Substitutions in an antibody against a DUF4189 domain-containing protein

The starting design was an antibody Fv, a pair of heavy and light variable domains, set against a mostly helical surface of a DUF4189 domain-containing protein from Pseudomonadota. All structures and outcomes described here were computed, and none was measured in an experiment.

Target sequence: MIKKSFVFTALVFATCLVPPPATAEEETGLAAIHDQRREGNRICMSSHFHYGSSSGHKTRKEAEIAAIRDWAGFTAWEYGLPWGSYRLAASKSMNCSQSGATWGCQVEARPCKPITRKKG

Starting design: VH: EVQLVESGGSVVQPGRALRLSCAASGITFSIYSFYWVRQAPGKGLEWLGYIMGSGNRKYYADSVKGRFTISRDNSKNTLYLQMNSLRIEDTAVYYCAKFDLFFLLDDDDMDVWGQGTTVTVSS VL: QSVLTQPRSVSGSPGQSVTISCTGTSSDVGGYSSISWYQQHPGKAPKFMIYDNSKRLSGVPDRFSGSKSGNTASLIISGLQAEDEADYYCSSWKGGKPDVFGGGTQLTVL

Backbone model:
Amino acid sequence: MIKKSFVFTALVFATCLVPPPATAEEETGLAAIHDQRREGNRICMSSHFHYGSSSGHKTRKEAEIAAIRDWAGFTAWEYGLPWGSYRLAASKSMNCSQSGATWGCQVEARPCKPITRKKG
Amino acid sequence: EVQLVESGGSVVQPGRALRLSCAASGITFSIYSFYWVRQAPGKGLEWLGYIMGSGNRKYYADSVKGRFTISRDNSKNTLYLQMNSLRIEDTAVYYCAKFDLFFLLDDDDMDVWGQGTTVTVSS
Amino acid sequence: QSVLTQPRSVSGSPGQSVTISCTGTSSDVGGYSSISWYQQHPGKAPKFMIYDNSKRLSGVPDRFSGSKSGNTASLIISGLQAEDEADYYCSSWKGGKPDVFGGGTQLTVL
Repeated sequence: MIKKSFVFTALVFATCLVPPPATAEEETGLAAIHDQRREGNRICMSSHFHYGSSSGHKTRKEAEIAAIRDWAGFTAWEYGLPWGSYRLAASKSMNCSQSGATWGCQVEARPCKPITRKKG
Repeated sequence: EVQLVESGGSVVQPGRALRLSCAASGITFSIYSFYWVRQAPGKGLEWLGYIMGSGNRKYYADSVKGRFTISRDNSKNTLYLQMNSLRIEDTAVYYCAKFDLFFLLDDDDMDVWGQGTTVTVSS
Repeated sequence: QSVLTQPRSVSGSPGQSVTISCTGTSSDVGGYSSISWYQQHPGKAPKFMIYDNSKRLSGVPDRFSGSKSGNTASLIISGLQAEDEADYYCSSWKGGKPDVFGGGTQLTVL
């Protein structure tokens, strides 16, 4: 069953890239419905973004970490653990704001996964 | 340094409800995700559900979906499991655990489990 | 629906190596599924040992290693010590949720 995903189309720099060929790996879940391309040692969603958010945190740093964890957890849930690394994500953007005494952040990034399979 | 303590386990009749609590200390609770796992007597482990730091994203095992609800109160550093329509097969030790594999796996990956709280469903 | 099969028990002598297998379907173990391993001593909560098939958590001795080949994941314990006597569980992580734990393997150190 394909999970219903909220696809937020964020304003991003337009890219005039030729659509990459679909990955040949048997990805389960929703990852396979999006165009993917090789970016260095990663396979990345070529134009699809995931989003994370946080609110009500006492410090900006806590809000940033919470938003990143929200992004990573959703991405891993939707596409599987290899995709959930924020460190490997592409086109990262984060915006934070303070409301009263608390902080919130919004993060967006294109999910990526490693392409190198480990041989012991 | 990080501690999780479950409470609220008791003996209850089938069809009743019970709420478990998991009190956290030694962490900035609001940024971490948590999950519930149970272990029936003499049996293996079963994942029940997962909740992210904001509480906005929750996921449940099919065996408990619709009957169990996970929630959190970040101001009290407390995670909850509301169990409705309890059945004899829900008899188990219930654990809460911090789960953090998605973000910082190599330098902030300490696995933390509570000691467990026992729920017995019998007539 | 996914059942991860582990041997009921394994044994070894101090200093030897043992392997605990975890076998399932291609969707539960093969492919991009991530396998985790847990250790549980009697009366204690489980301890998370290995994630993403082969990565050790901080503080886990390097004599514990994990691997995956085909539809079988393996936990290898080298240089076996008495304190390694415990139950070991594999779990499959697919799509961001753990789907199932294996039934557990009792390791006895002779």

Numbering is sequential along each chain. Antibody residues are marked heavy or light, and unmarked residues belong to the target.

In CDR-H1, heavy I31 lay against E62, I65 and A66, with heavy Y32 on R69. In CDR-H2, heavy M52 rested on D70 and G73, while heavy R57 formed a salt bridge with D70. Heavy F102 of CDR-H3 covered A72, A76 and L81, and the light chain met the stretch from A76 to P82.

The first candidate changed I to V at heavy position 31 and was a poorer predicted binder. Isoleucine had touched E62, I65 and A66, but with valine the complex could not be placed reliably. Valine is one carbon shorter, so it may have failed to reach across this helical patch.

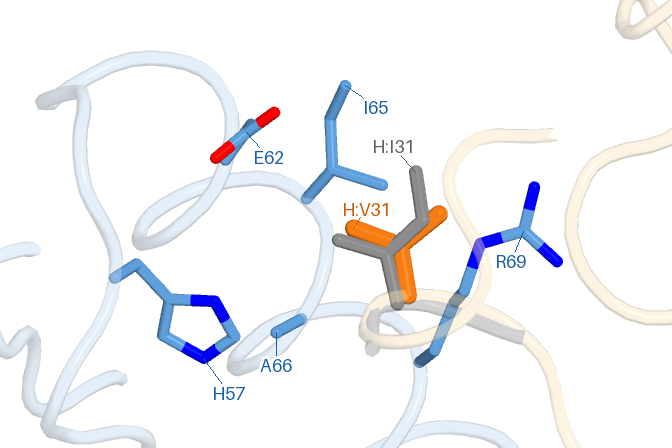
I to V at heavy 31 near E62, I65 and A66, with the old side chain gray, the new one orange and target residues blue. Only one of the repeated predictions is pictured each time, with dashes for its possible hydrogen bonds; the text follows the consensus of the predictions, so the two can differ.

The next candidate combined S to M at heavy position 54 with G to S at light position 95, and scored about level with the start. Heavy 54 went from grazing D70 to resting on the target's S54. Light 95, previously in faint contact, hydrogen-bonded to the backbones of L30 and E78 and touched Y79. However, the antibody shifted, losing hydrogen bonds to H57 and Y51. Gains and losses may have cancelled, and neither substitution was kept.

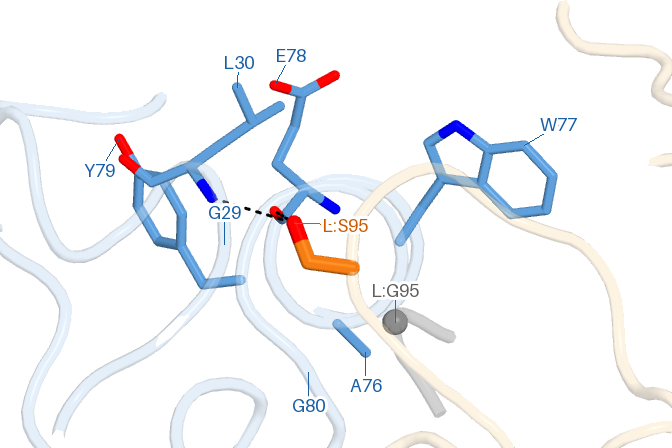
G to S at light 95, with L30, E78 and Y79.

With S to R at heavy position 30 and G to W at light position 96, computed binding went down. Heavy S30 had hydrogen-bonded to H57, and light G96 had made a backbone hydrogen bond with A76. The candidate had no dependable binding position. Either large side chain could have crowded a close approach.

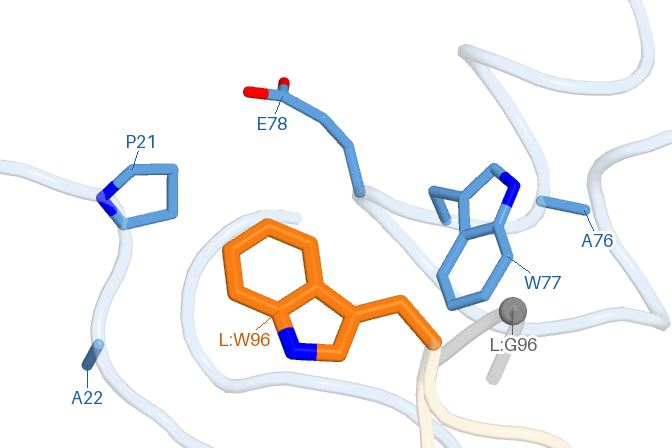
G to W at light 96, with A76, W77 and E78.

Changing F to Y at heavy position 103 and W to I at light position 93 gave a candidate inferior by the score. Heavy F103 had no consistent contact, whereas light W93 had lain against L81. The new arrangement was uncertain. Losing the aromatic surface at light 93 is a plausible cause, though the pair was not separated.

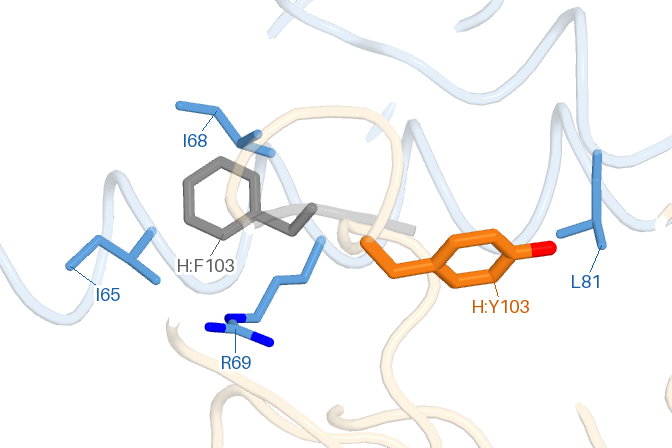
F to Y at heavy 103, overlaid on the earlier pose near I65, I68 and R69.

A candidate with Y to V at heavy position 32 and L to I at heavy position 104 was expected to be a weaker binder. Heavy Y32 had leaned on R69, while heavy L104 made no lasting contact. No reliable complex emerged, perhaps because valine could not replace a broad ring against arginine.

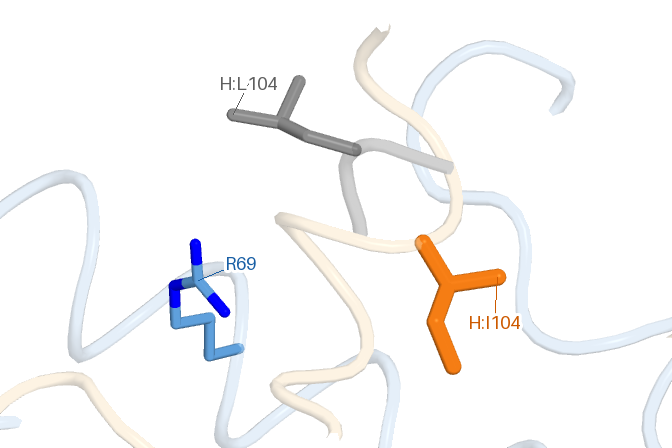
L to I at heavy 104, overlaid on the earlier pose near R69.

R to L at heavy position 57, made alone, scored below the start. Besides its salt bridge, the arginine had hydrogen-bonded to the Y51 backbone and lain against D70 and F74. Leucine can supply neither charge nor a side-chain hydrogen bond, which probably explains why the model no longer settled on a placement.

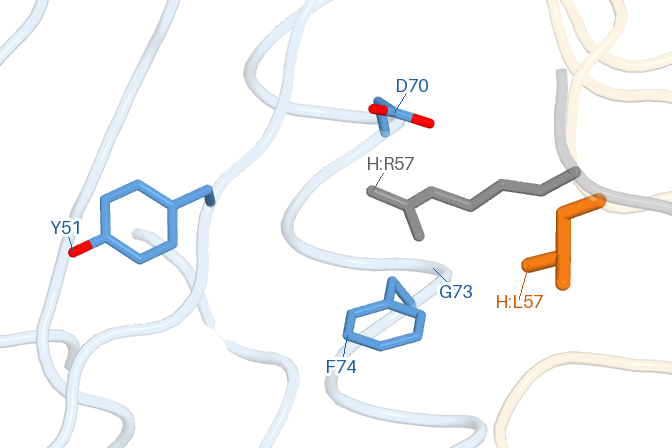
R to L at heavy 57, with Y51, D70 and F74.

Pairing R to V at heavy position 57 with F to I at heavy position 103 also produced a poorer predicted binder, again without a trustworthy pose. Valine lacks the reach and charge to engage Y51 and D70. That loss could suffice as an explanation, since heavy F103 had no regular partner.

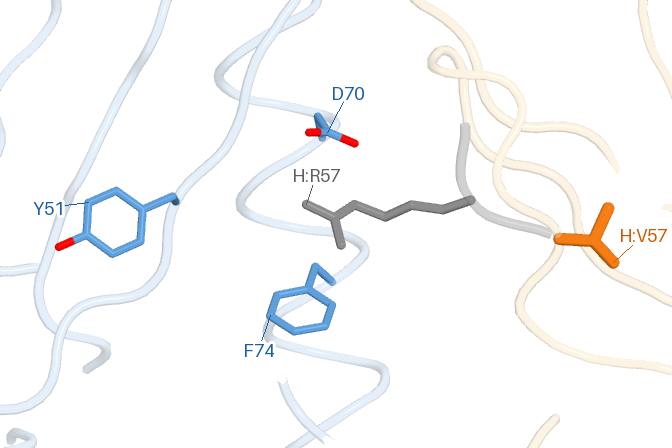
R to V at heavy 57, overlaid on the earlier pose with Y51, D70 and F74.

For R to K at heavy position 57 with S to E at light position 34, computed binding fell, and the placement was doubtful. Lysine preserves the charge but lacks arginine's flat, branched tip, which can engage D70 and Y51 together. Light S34 had touched L81, so a glutamate beside that nonpolar residue may also have hurt.

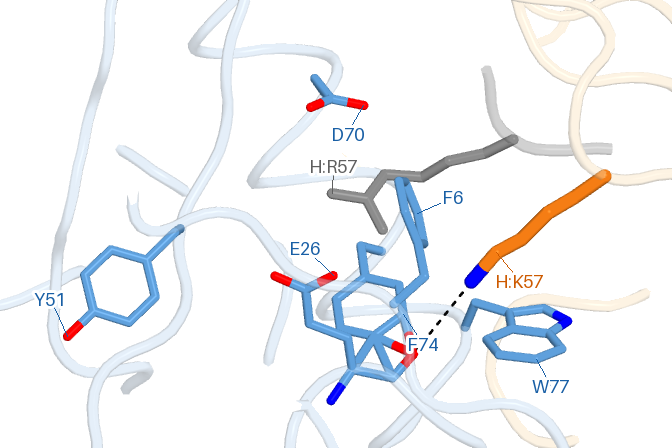
R to K at heavy 57, with Y51, D70 and F74.

The candidate carrying W to F at light position 93 and G to A at light position 95 was expected to be a stronger binder than the start. Where tryptophan had touched L81, phenylalanine reached A76, W77 and L81. Alanine turned glycine's glancing contacts into packing against Y79. Light D52 also gained L81, while heavy I31 lost A66. A snugger CDR-L3 probably helped, though neither substitution was isolated. Both entered the best design so far.

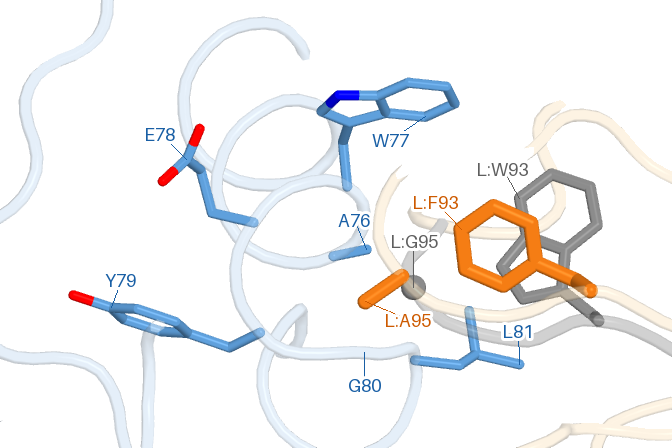
W to F at light 93 and G to A at light 95, with A76, W77, Y79 and L81.

On that background, F to Y at both heavy position 103 and light position 93 left computed binding about unchanged. At heavy 103, the phenylalanine had by now come to touch R69, and tyrosine did likewise. Light Y93 hydrogen-bonded to the backbones of A76 and W77 but kept packing only against W77. Polar contact apparently replaced nonpolar contact without net gain, and the pair was not retained.

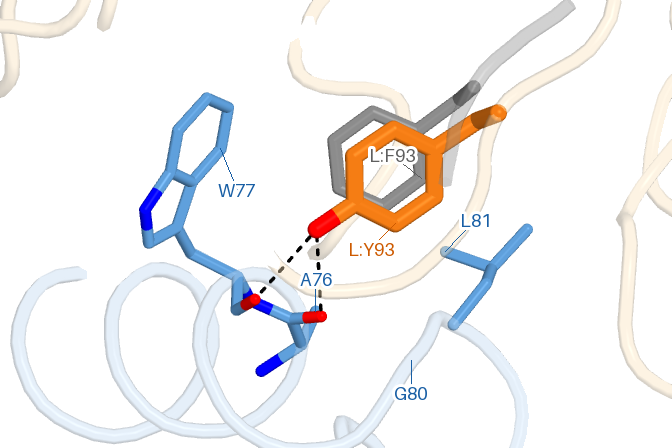
F to Y at light 93, with A76, W77 and L81.

I to D at heavy position 31 with M to L at heavy position 52 scored far below the best design so far. Heavy I31 had packed against E62 and I65, its backbone hydrogen-bonding to R69, and heavy M52 had covered D70 and G73. The candidate could not be positioned with confidence. Aspartate would remove nonpolar surface and put a negative charge near E62, making it the likelier cause.

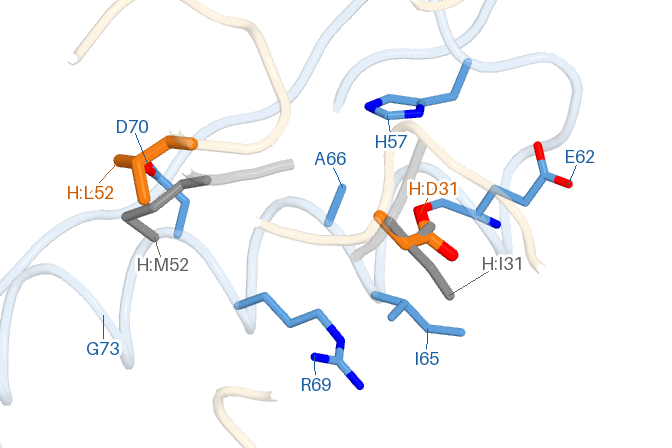
I to D at heavy 31 and M to L at heavy 52, overlaid on the earlier pose with E62, I65, D70 and G73.

G to T at heavy position 53 gave a far better predicted binder. Glycine had made no stable contact, whereas threonine packed against A66 and hydrogen-bonded to its backbone. With a methyl group and a hydroxyl, threonine seems well suited to a small exposed patch of helix, and it may also have stiffened the loop. Heavy M52 lost its contact with D70 and heavy D109 a salt bridge with R69, yet this single substitution became part of the best design so far.

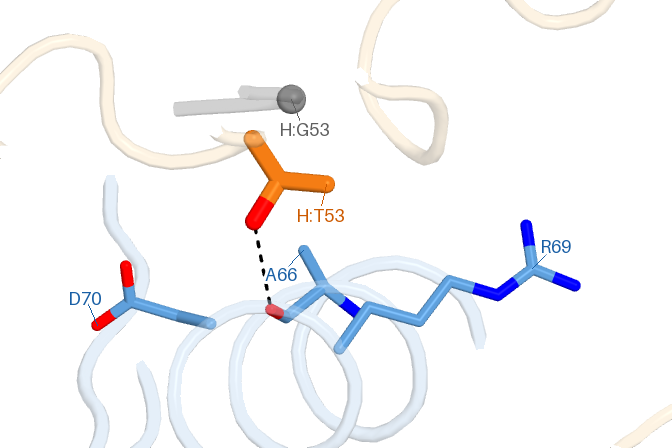
G to T at heavy 53, with A66, R69 and D70.

M to I at heavy position 52 with R to K at heavy position 57 was far inferior by the score. Heavy 52 moved from G73 to D70 and F74. Lysine kept the F74 contact but lost the D70 salt bridge and the Y51 hydrogen bond. The antibody shifted, gaining contacts with A66, D70 and E78 while CDR-H1 let go of E62. The result fitted the other replacements of heavy R57, although isoleucine may have contributed.

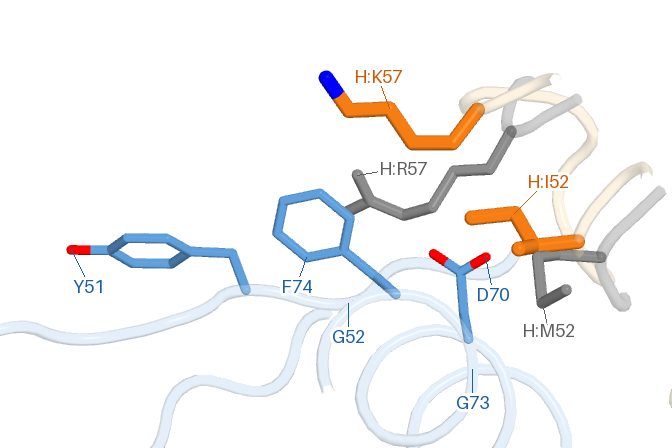
M to I at heavy 52 and R to K at heavy 57, with Y51, D70, G73 and F74.

With M to L at heavy position 52 and F to Y at heavy position 103, computed binding went up. Leucine sat on G73 as methionine had. Heavy F103 had no persistent contact in the threonine-containing design, and tyrosine lay against R69. That contact may have helped, but the same tyrosine had brought no evident gain in earlier pairs, so the credit remained shared. Leucine's tolerance here also pointed toward heavy D31 as the earlier problem. Both substitutions were carried forward.

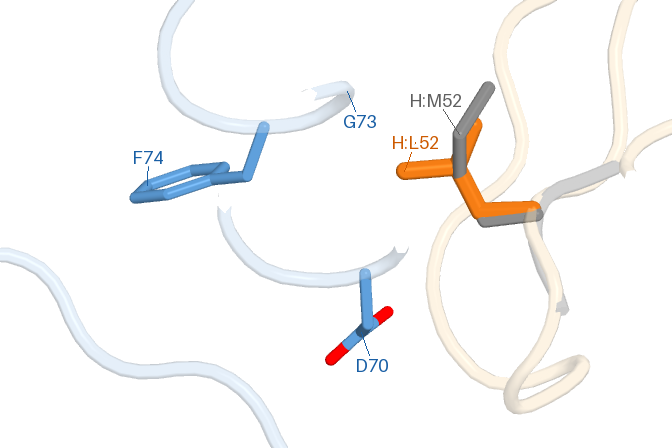
M to L at heavy 52, with D70, G73 and F74.

Y to F at light position 32 with S to G at light position 34 scored about the same as the best design so far. Phenylalanine kept the contacts with E25 and T28 and added E26, E27 and P82. Light 34 only brushed L81 in either form, and heavy F102 gained contact with L81. The added contacts did not explain the level result, and the pair was not kept.

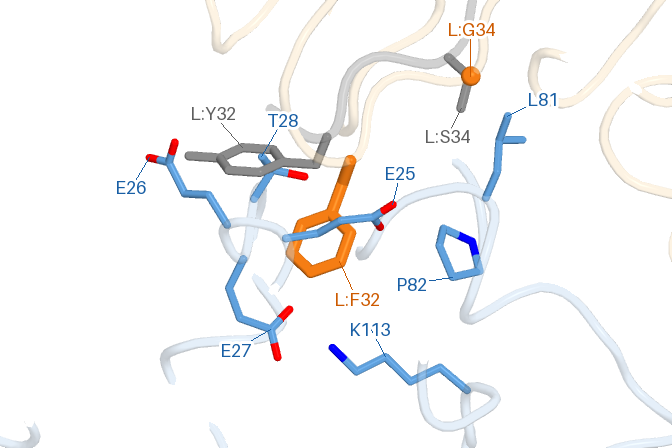
Y to F at light 32 and S to G at light 34, with E25, T28, L81 and P82.

The best design overall carried heavy L52, T53 and Y103 with light F93 and A95. It was a far better predicted binder than the start, with a confidently modelled interface.

Final design: VH: EVQLVESGGSVVQPGRALRLSCAASGITFSIYSFYWVRQAPGKGLEWLGYILTSGNRKYYADSVKGRFTISRDNSKNTLYLQMNSLRIEDTAVYYCAKFDLFYLLDDDDMDVWGQGTTVTVSS VL: QSVLTQPRSVSGSPGQSVTISCTGTSSDVGGYSSISWYQQHPGKAPKFMIYDNSKRLSGVPDRFSGSKSGNTASLIISGLQAEDEADYYCSSFKAGKPDVFGGGTQLTVL

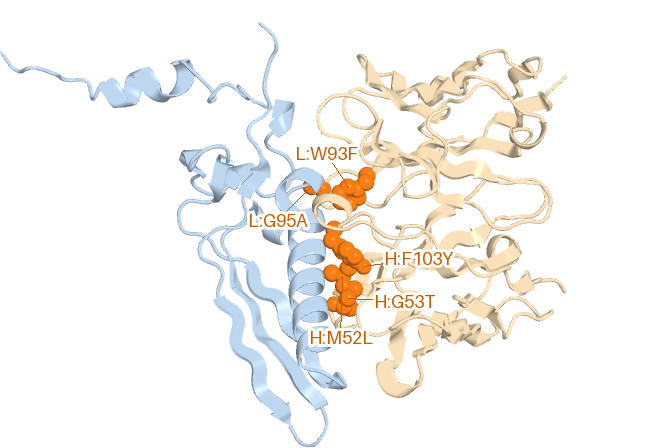
The final complex, with the target pale blue, the binder pale orange and side chains that differ from the start as orange spheres.

Against this target, the predictions favored a close fit along the helical surface from E62 to Y79. The clearest preferences were threonine at heavy 53 against A66, arginine at heavy 57 spanning Y51, D70 and F74, and isoleucine at heavy 31 over E62 and I65. Evidence from paired substitutions supported an aromatic ring at light 93 against A76 and W77, a small side chain at light 95 beside Y79, leucine at heavy 52 over G73, and aromatic rings at heavy 32 and 103 against R69. Heavy D106 and D107 formed salt bridges with R87 and R69 in the final model, but were never varied. The predictions disfavored replacing heavy R57, even with lysine, and shortening heavy I31. Less certainly, they argued against acidic residues at heavy 31 or light 34 and bulky ones at heavy 30 or light 96.